# Fitting a helical minibinder to a peroxiredoxin surface

How can a small protein cover exposed leucine and phenylalanine side chains while also satisfying the acidic groups around them? That is the problem posed by this site on a thioredoxin-dependent peroxiredoxin from Pseudomonadota. All structures and effects on binding here are a model's estimates, not measurements.

Target sequence: MLSAGQPAPLFELPDADLELFNLLDALGRHLMVLYFYAKDDTPGCTAQAIEFSDLEEEFRRCDCSVLGVSRDECFTHADFRDKHGLTVRLLSDLEGEVSRRYGVWREREIDGKLRFCMTRSTFIIDRKGVIRHAEYGVNPRGHAGEILERVRALHTKGIRNAHQQELGRHPQVQRDRSGRQHGRSG

Starting 70-residue binder: MSDSDFNPDQLKAVNFARKIYKFLWKKQGGRGRVSYEDFRAEYVRQFAHSDMPADELEIIGDFVYEEANR

In silico complex, binder last:
Amino acid sequence: MLSAGQPAPLFELPDADLELFNLLDALGRHLMVLYFYAKDDTPGCTAQAIEFSDLEEEFRRCDCSVLGVSRDECFTHADFRDKHGLTVRLLSDLEGEVSRRYGVWREREIDGKLRFCMTRSTFIIDRKGVIRHAEYGVNPRGHAGEILERVRALHTKGIRNAHQQELGRHPQVQRDRSGRQHGRSG
Amino acid sequence: MSDSDFNPDQLKAVNFARKIYKFLWKKQGGRGRVSYEDFRAEYVRQFAHSDMPADELEIIGDFVYEEANR
Repeated sequence: MLSAGQPAPLFELPDADLELFNLLDALGRHLMVLYFYAKDDTPGCTAQAIEFSDLEEEFRRCDCSVLGVSRDECFTHADFRDKHGLTVRLLSDLEGEVSRRYGVWREREIDGKLRFCMTRSTFIIDRKGVIRHAEYGVNPRGHAGEILERVRALHTKGIRNAHQQELGRHPQVQRDRSGRQHGRSG
Repeated sequence: MSDSDFNPDQLKAVNFARKIYKFLWKKQGGRGRVSYEDFRAEYVRQFAHSDMPADELEIIGDFVYEEANR
């Protein structure tokens, strides 16, 4: 199992439109919420995806991207998205490799037998690729709001830390709050 | 055969199959043709849990592969 302070396992996965998401390429720009769920279009997973989608603008205001991961095919993600009007980006981990590296594939005893099951889990990854929050076995309902509050706290702390660094080295504010490089290119 | 020959559910599959071809083409460096074997393998994987009849999926896959290689 992963915990806060550890580097997040890097990966590349296709989304519902077969566009690749690469975590390494995304570093430096945003806080990332990465949540793992069992299967598209089940009641708990649907509620969770809708709640994250409904809060997307609030996450964006914290410079945070939200990504859902399951073992469903990209086409199944596209159907799920379209059926429910989801805006959260959904990634396909068909072989379960990324899920295993995040420790969300776990053995469970069900009816006296050991089975491998997906554990509903959520991670917050900072701009340096460090895990700031790791939560296994989450309740899907209300979860997006709880994660948003953690993201808000991290975003506020990040603003405060950047301000202290500027006061210590350079009083002028750099534009790193937008997730862009400090070189006023745009 | 053209897009107007497909009902809305079939056209959704047609459009996704086009994405499959483009995805594989990019994965091989954006050059040449995607092999039929590679396209078919990924197509079968992506539609493994589709409710669409297998004969309709076969027609759609062949239509898209032929279109992409015209």

At the start, the binder's first helix lays F16, I20 and F23 against target L18, while binder K12 and K19 form salt bridges with target D79 and D17. From the second helix, Q46 and F47 meet the target's C74–F75 segment, and R45 pairs with target E95. Binder H49, in a loop, hydrogen-bonds to target E73.

Each round is compared with the baseline, the best design so far.

## Round 1: Q46→Y

Problem: What happens when tyrosine replaces this second-helix glutamine?

Solution: Q46→Y is predicted to be strongly deleterious. Glutamine rests against target C74 and hydrogen-bonds to the backbone of C74 and F75, whereas the variant has no reliable placement. A bulky phenol probably cannot reproduce the amide's bonding geometry.

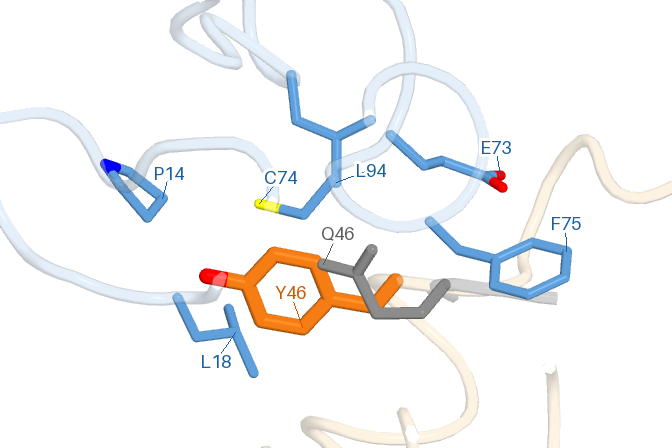
Q46→Y, with the old side chain gray, the new one orange and target residues, including C74 and F75, blue. Throughout, dashed lines are the polar contacts of just the one model drawn; the text follows the consensus of the predictions, so the two can differ.

## Round 2: F47→W and A48→Y

Problem: How do larger aromatics fare where the second helix ends?

Solution: F47→W with A48→Y ranks far lower. In the baseline, F47 contacts target F75 and loop residue A48 only grazes target E73. The variant's docking is uncertain. Crowding is plausible, but neither substitution can be blamed individually.

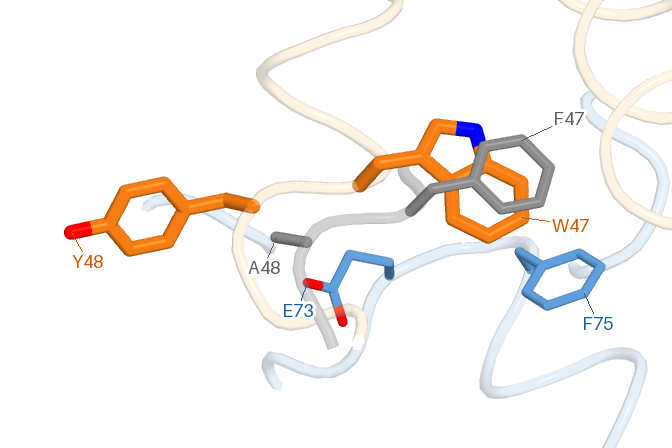
F47→W and A48→Y beside target E73 and F75.

## Round 3: F16→D

Problem: What does an acid do at this first-helix position?

Solution: Predicted binding is much weaker with F16→D. The original ring touches target L18, C74 and F75, and without it no convincing complex emerges. Burying a carboxylate among these nonpolar groups would likely cost it water without supplying a partner.

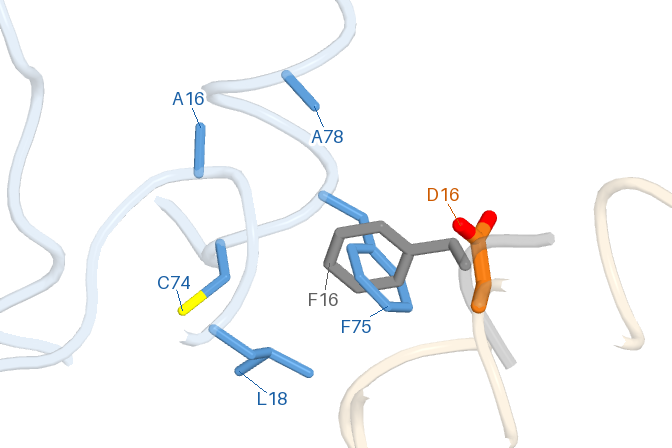
F16→D near target L18, C74 and F75.

## Round 4: Q46→L

Problem: How does a similarly sized nonpolar residue compare with glutamine?

Solution: Q46→L is expected to hurt badly. Leucine's side chain cannot hydrogen-bond to the target backbone at C74 and F75, and the binder's placement becomes unclear. Together with the tyrosine result, this suggests that the amide itself matters.

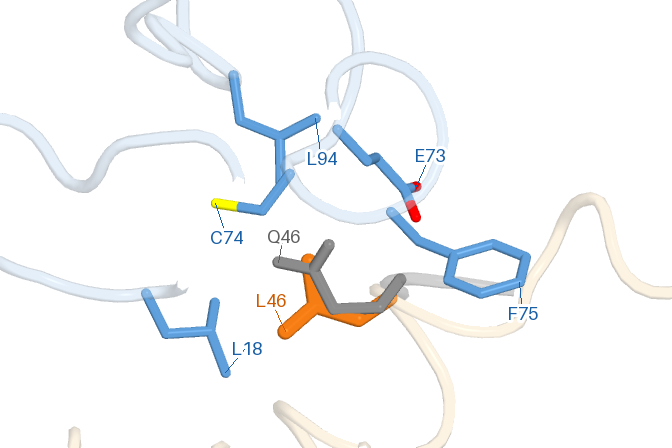
Q46→L near target E73, C74 and F75.

## Round 5: D55→E and D62→R

Problem: What follows from lengthening one third-helix acid and reversing another's charge?

Solution: D55→E with D62→R is predicted to be beneficial, and both enter the baseline. Neither position keeps a contact with the target before or after, so contacts do not explain the gain. A more positive net charge might suit the acidic site, or the helix might be steadier, but the two substitutions' effects cannot be separated.

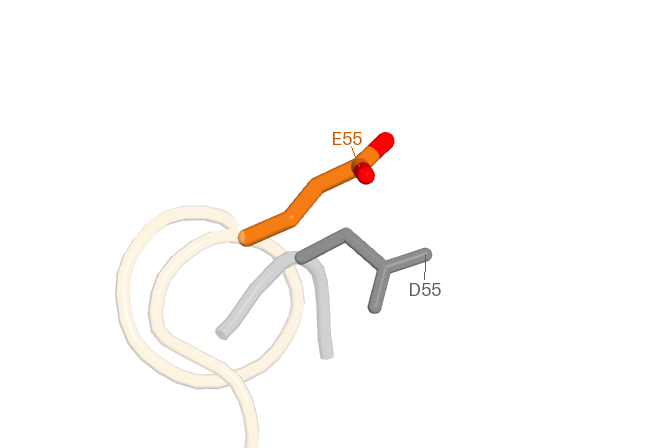
D55→E, with no target residue near enough to draw.

## Round 6: K12→G

Problem: What is the effect of removing this first-helix side chain?

Solution: K12→G ranks lower. In the current baseline, lysine lies against target F75 and pairs with target D79, while glycine makes no lasting contact. Those losses, and perhaps glycine's poor helix propensity, appear to outweigh relief of a like-charge approach between binder K19 and target R81.

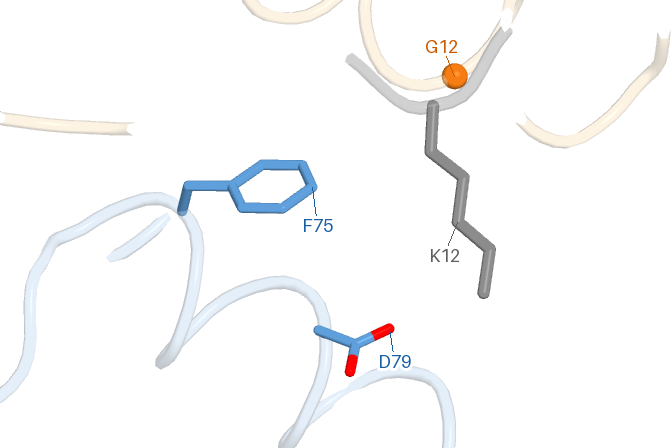
K12→G beside target F75 and D79.

## Round 7: F16→M

Problem: How does a flexible hydrophobic chain compare with the ring?

Solution: The F16→M variant is predicted to bind far more weakly. Methionine still reaches target L18 and F75 but loses C74. Binder K19 again ceases to approach target R81. Nonpolar character alone seems insufficient, and the ring's broad face may fill the space better.

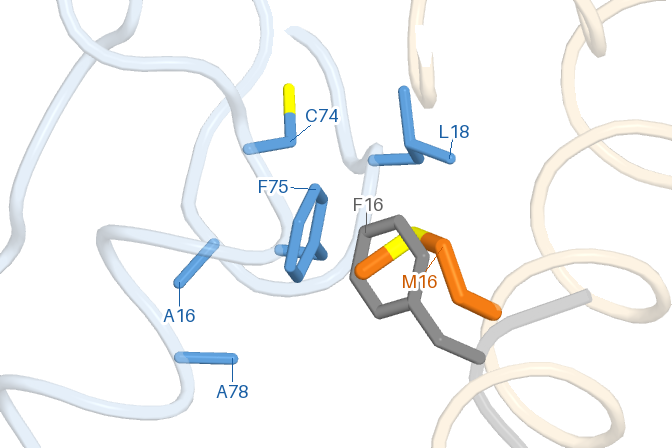
F16→M among target L18, C74 and F75.

## Round 8: F23→K

Problem: What does a positive charge do farther along the first helix?

Solution: A large deleterious effect is predicted for F23→K. Phenylalanine covers target L18 and L20, while the lysine variant finds no dependable binding position. Although the wider site is acidic, these two leucines offer a charge no partner, which may explain the result.

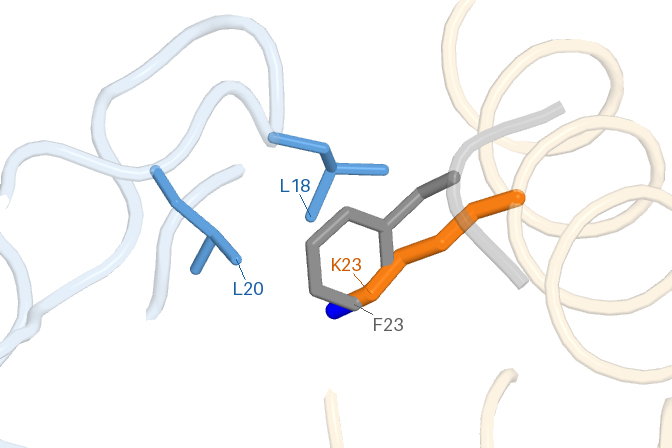
F23→K beside target L18 and L20.

## Round 9: K12→R and I20→R

Problem: How do two arginines fare on the first helix?

Solution: Together, K12→R and I20→R rank far below the baseline. Lysine meets target F75 and D79 and isoleucine meets target L18, but the arginines' contacts cannot be assigned reliably. Placing charge against leucine looks the harsher change, though this pair does not isolate it.

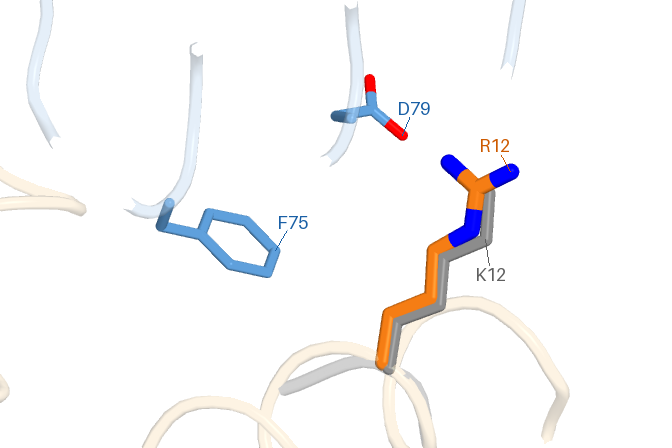
K12→R near target F75 and D79, with the variant overlaid on the earlier design's pose.

## Round 10: F23→L

Problem: What if position 23 stays nonpolar but shrinks?

Solution: F23→L makes predicted binding much weaker. Leucine retains target L18 but no longer reaches target L20, and ending the approach of binder K19 to target R81 does not compensate. Both substitutions at this position suggest a need for a hydrophobic surface spanning the two leucines.

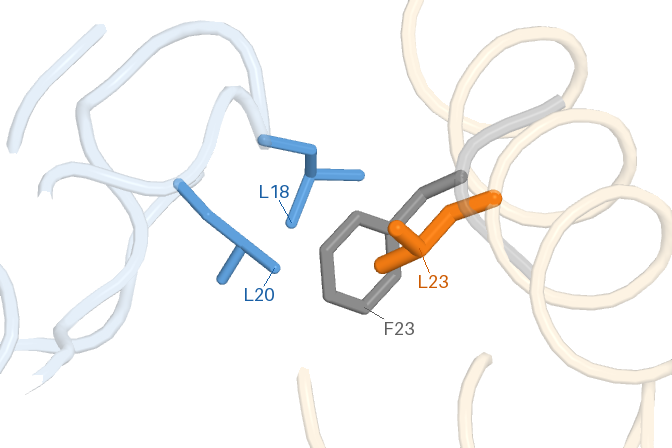
F23→L beside target L18 and L20.

## Round 11: F16→W

Problem: What does a larger ring do at position 16?

Solution: F16→W is expected to hurt severely. Tryptophan keeps target L18, C74 and F75 and adds A78. However, binder K19 loses its salt bridge to target D17, along with its proximity to target R81, and binder I20 loses target L18. The extra bulk may push neighbouring residues out of position.

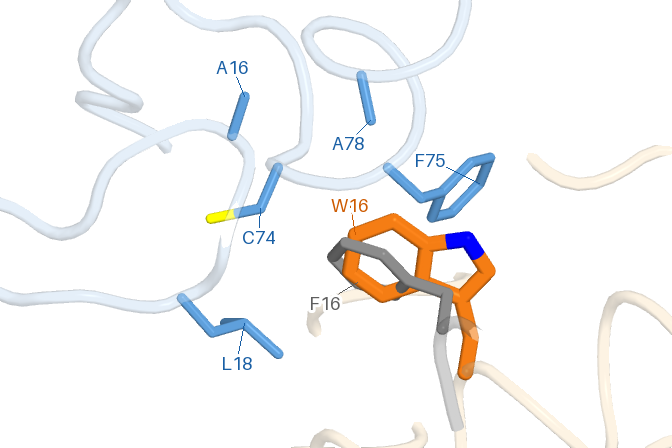
F16→W among target L18, C74, F75 and A78.

## Round 12: K12→I and F47→Y

Problem: What comes of removing a charge from one helix and adding a hydroxyl to another?

Solution: K12→I with F47→Y is predicted to be highly deleterious. Both original residues touch target F75, and the variant yields no trustworthy arrangement. Isoleucine cannot form the salt bridge to target D79, and tyrosine's hydroxyl may fit poorly. Either or both could be responsible.

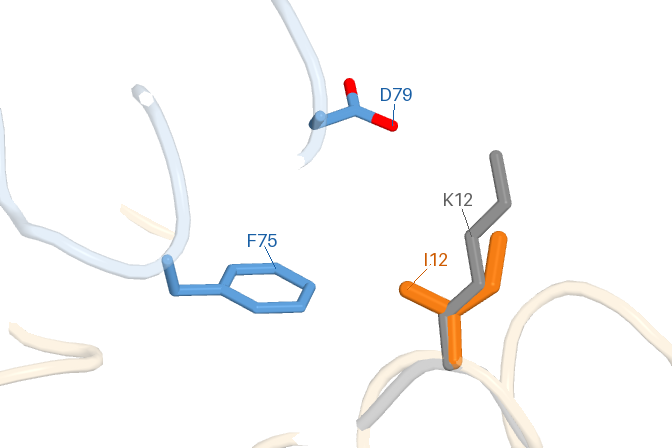
K12→I near target F75 and D79, with the variant superimposed on the earlier design's pose.

## Round 13: I20→V

Problem: What happens when this first-helix side chain loses one carbon?

Solution: The I20→V variant is predicted to bind more tightly and becomes the baseline. Both residues contact target L18, so the contacts leave the gain unexplained. The smaller branched side chain may let the surrounding surface settle more comfortably.

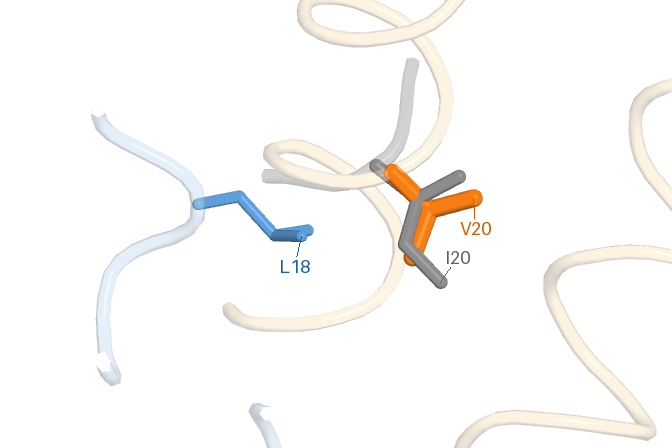
I20→V beside target L18.

## Round 14: A17→I

Problem: How does added bulk next to binder F16 affect the design?

Solution: A17→I is expected to help and is carried forward. Neither alanine nor isoleucine consistently touches the target. The effect is presumably indirect, perhaps through packing within the binder that supports the first helix.

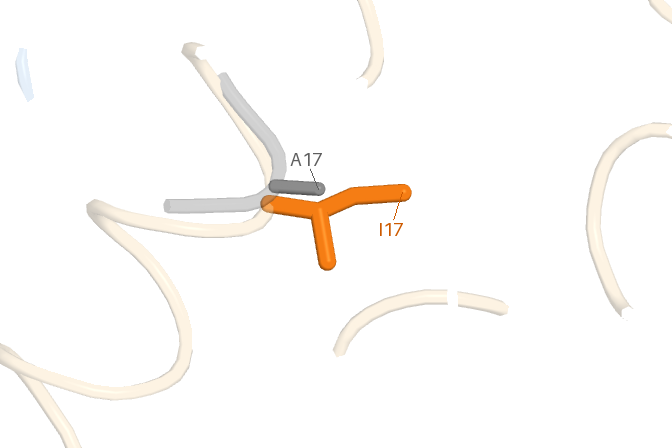
A17→I, with no target residue within drawing distance.

## Round 15: F47→V

Problem: How does a small branched residue compare with this second-helix ring?

Solution: F47→V ranks much lower. Valine still touches target F75, but binder Q46 loses its hydrogen bond to that residue's backbone. Phenylalanine may therefore help position its neighbour as well as cover the target.

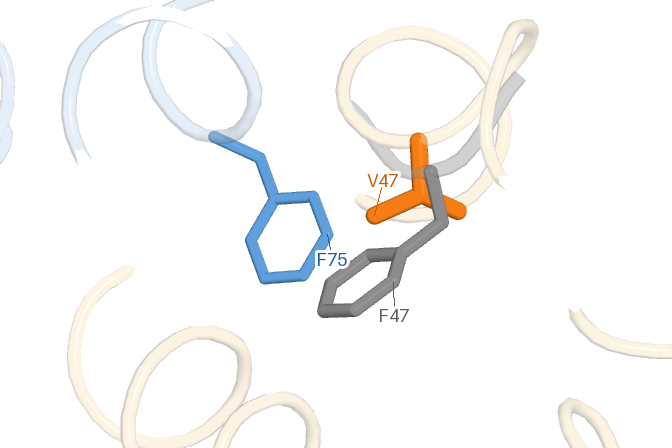
F47→V beside target F75.

## The resulting design

The best design comes from round 14 and carries A17→I, I20→V, D55→E and D62→R. It ranks far higher than the start and has a confidently predicted interface. The starting contacts remain, and binder R45 also rests against target L94.

Final sequence: MSDSDFNPDQLKAVNFIRKVYKFLWKKQGGRGRVSYEDFRAEYVRQFAHSDMPAEELEIIGRFVYEEANR

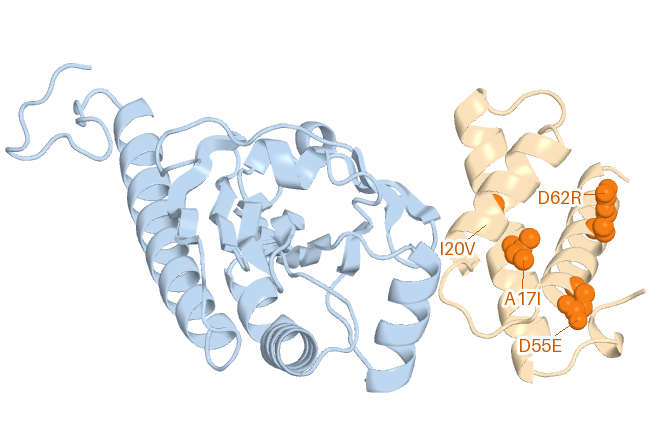
The final complex, with the target pale blue, the binder pale orange and the side chains that differ from the start as orange spheres.

## What this target wants from a binder

The predictions favor a closely fitted nonpolar centre: binder F16 against target L18, C74 and F75, binder F23 across target L18 and L20, and binder F47 against target F75. At binder position 20, valine is preferred to isoleucine.

Around that centre, they favor an amide at binder position 46 to bond with the target backbone, and lysine at position 12 to pair with target D79. Binder K19, R45 and H49 meet target D17, E95 and E73, although no substitution tests them. Away from direct contact, binder I17 and the combination of E55 and R62 are favored.

The predictions argue against putting charge in the nonpolar centre, shrinking or enlarging its phenylalanines, and giving up the glutamine's hydrogen bonds.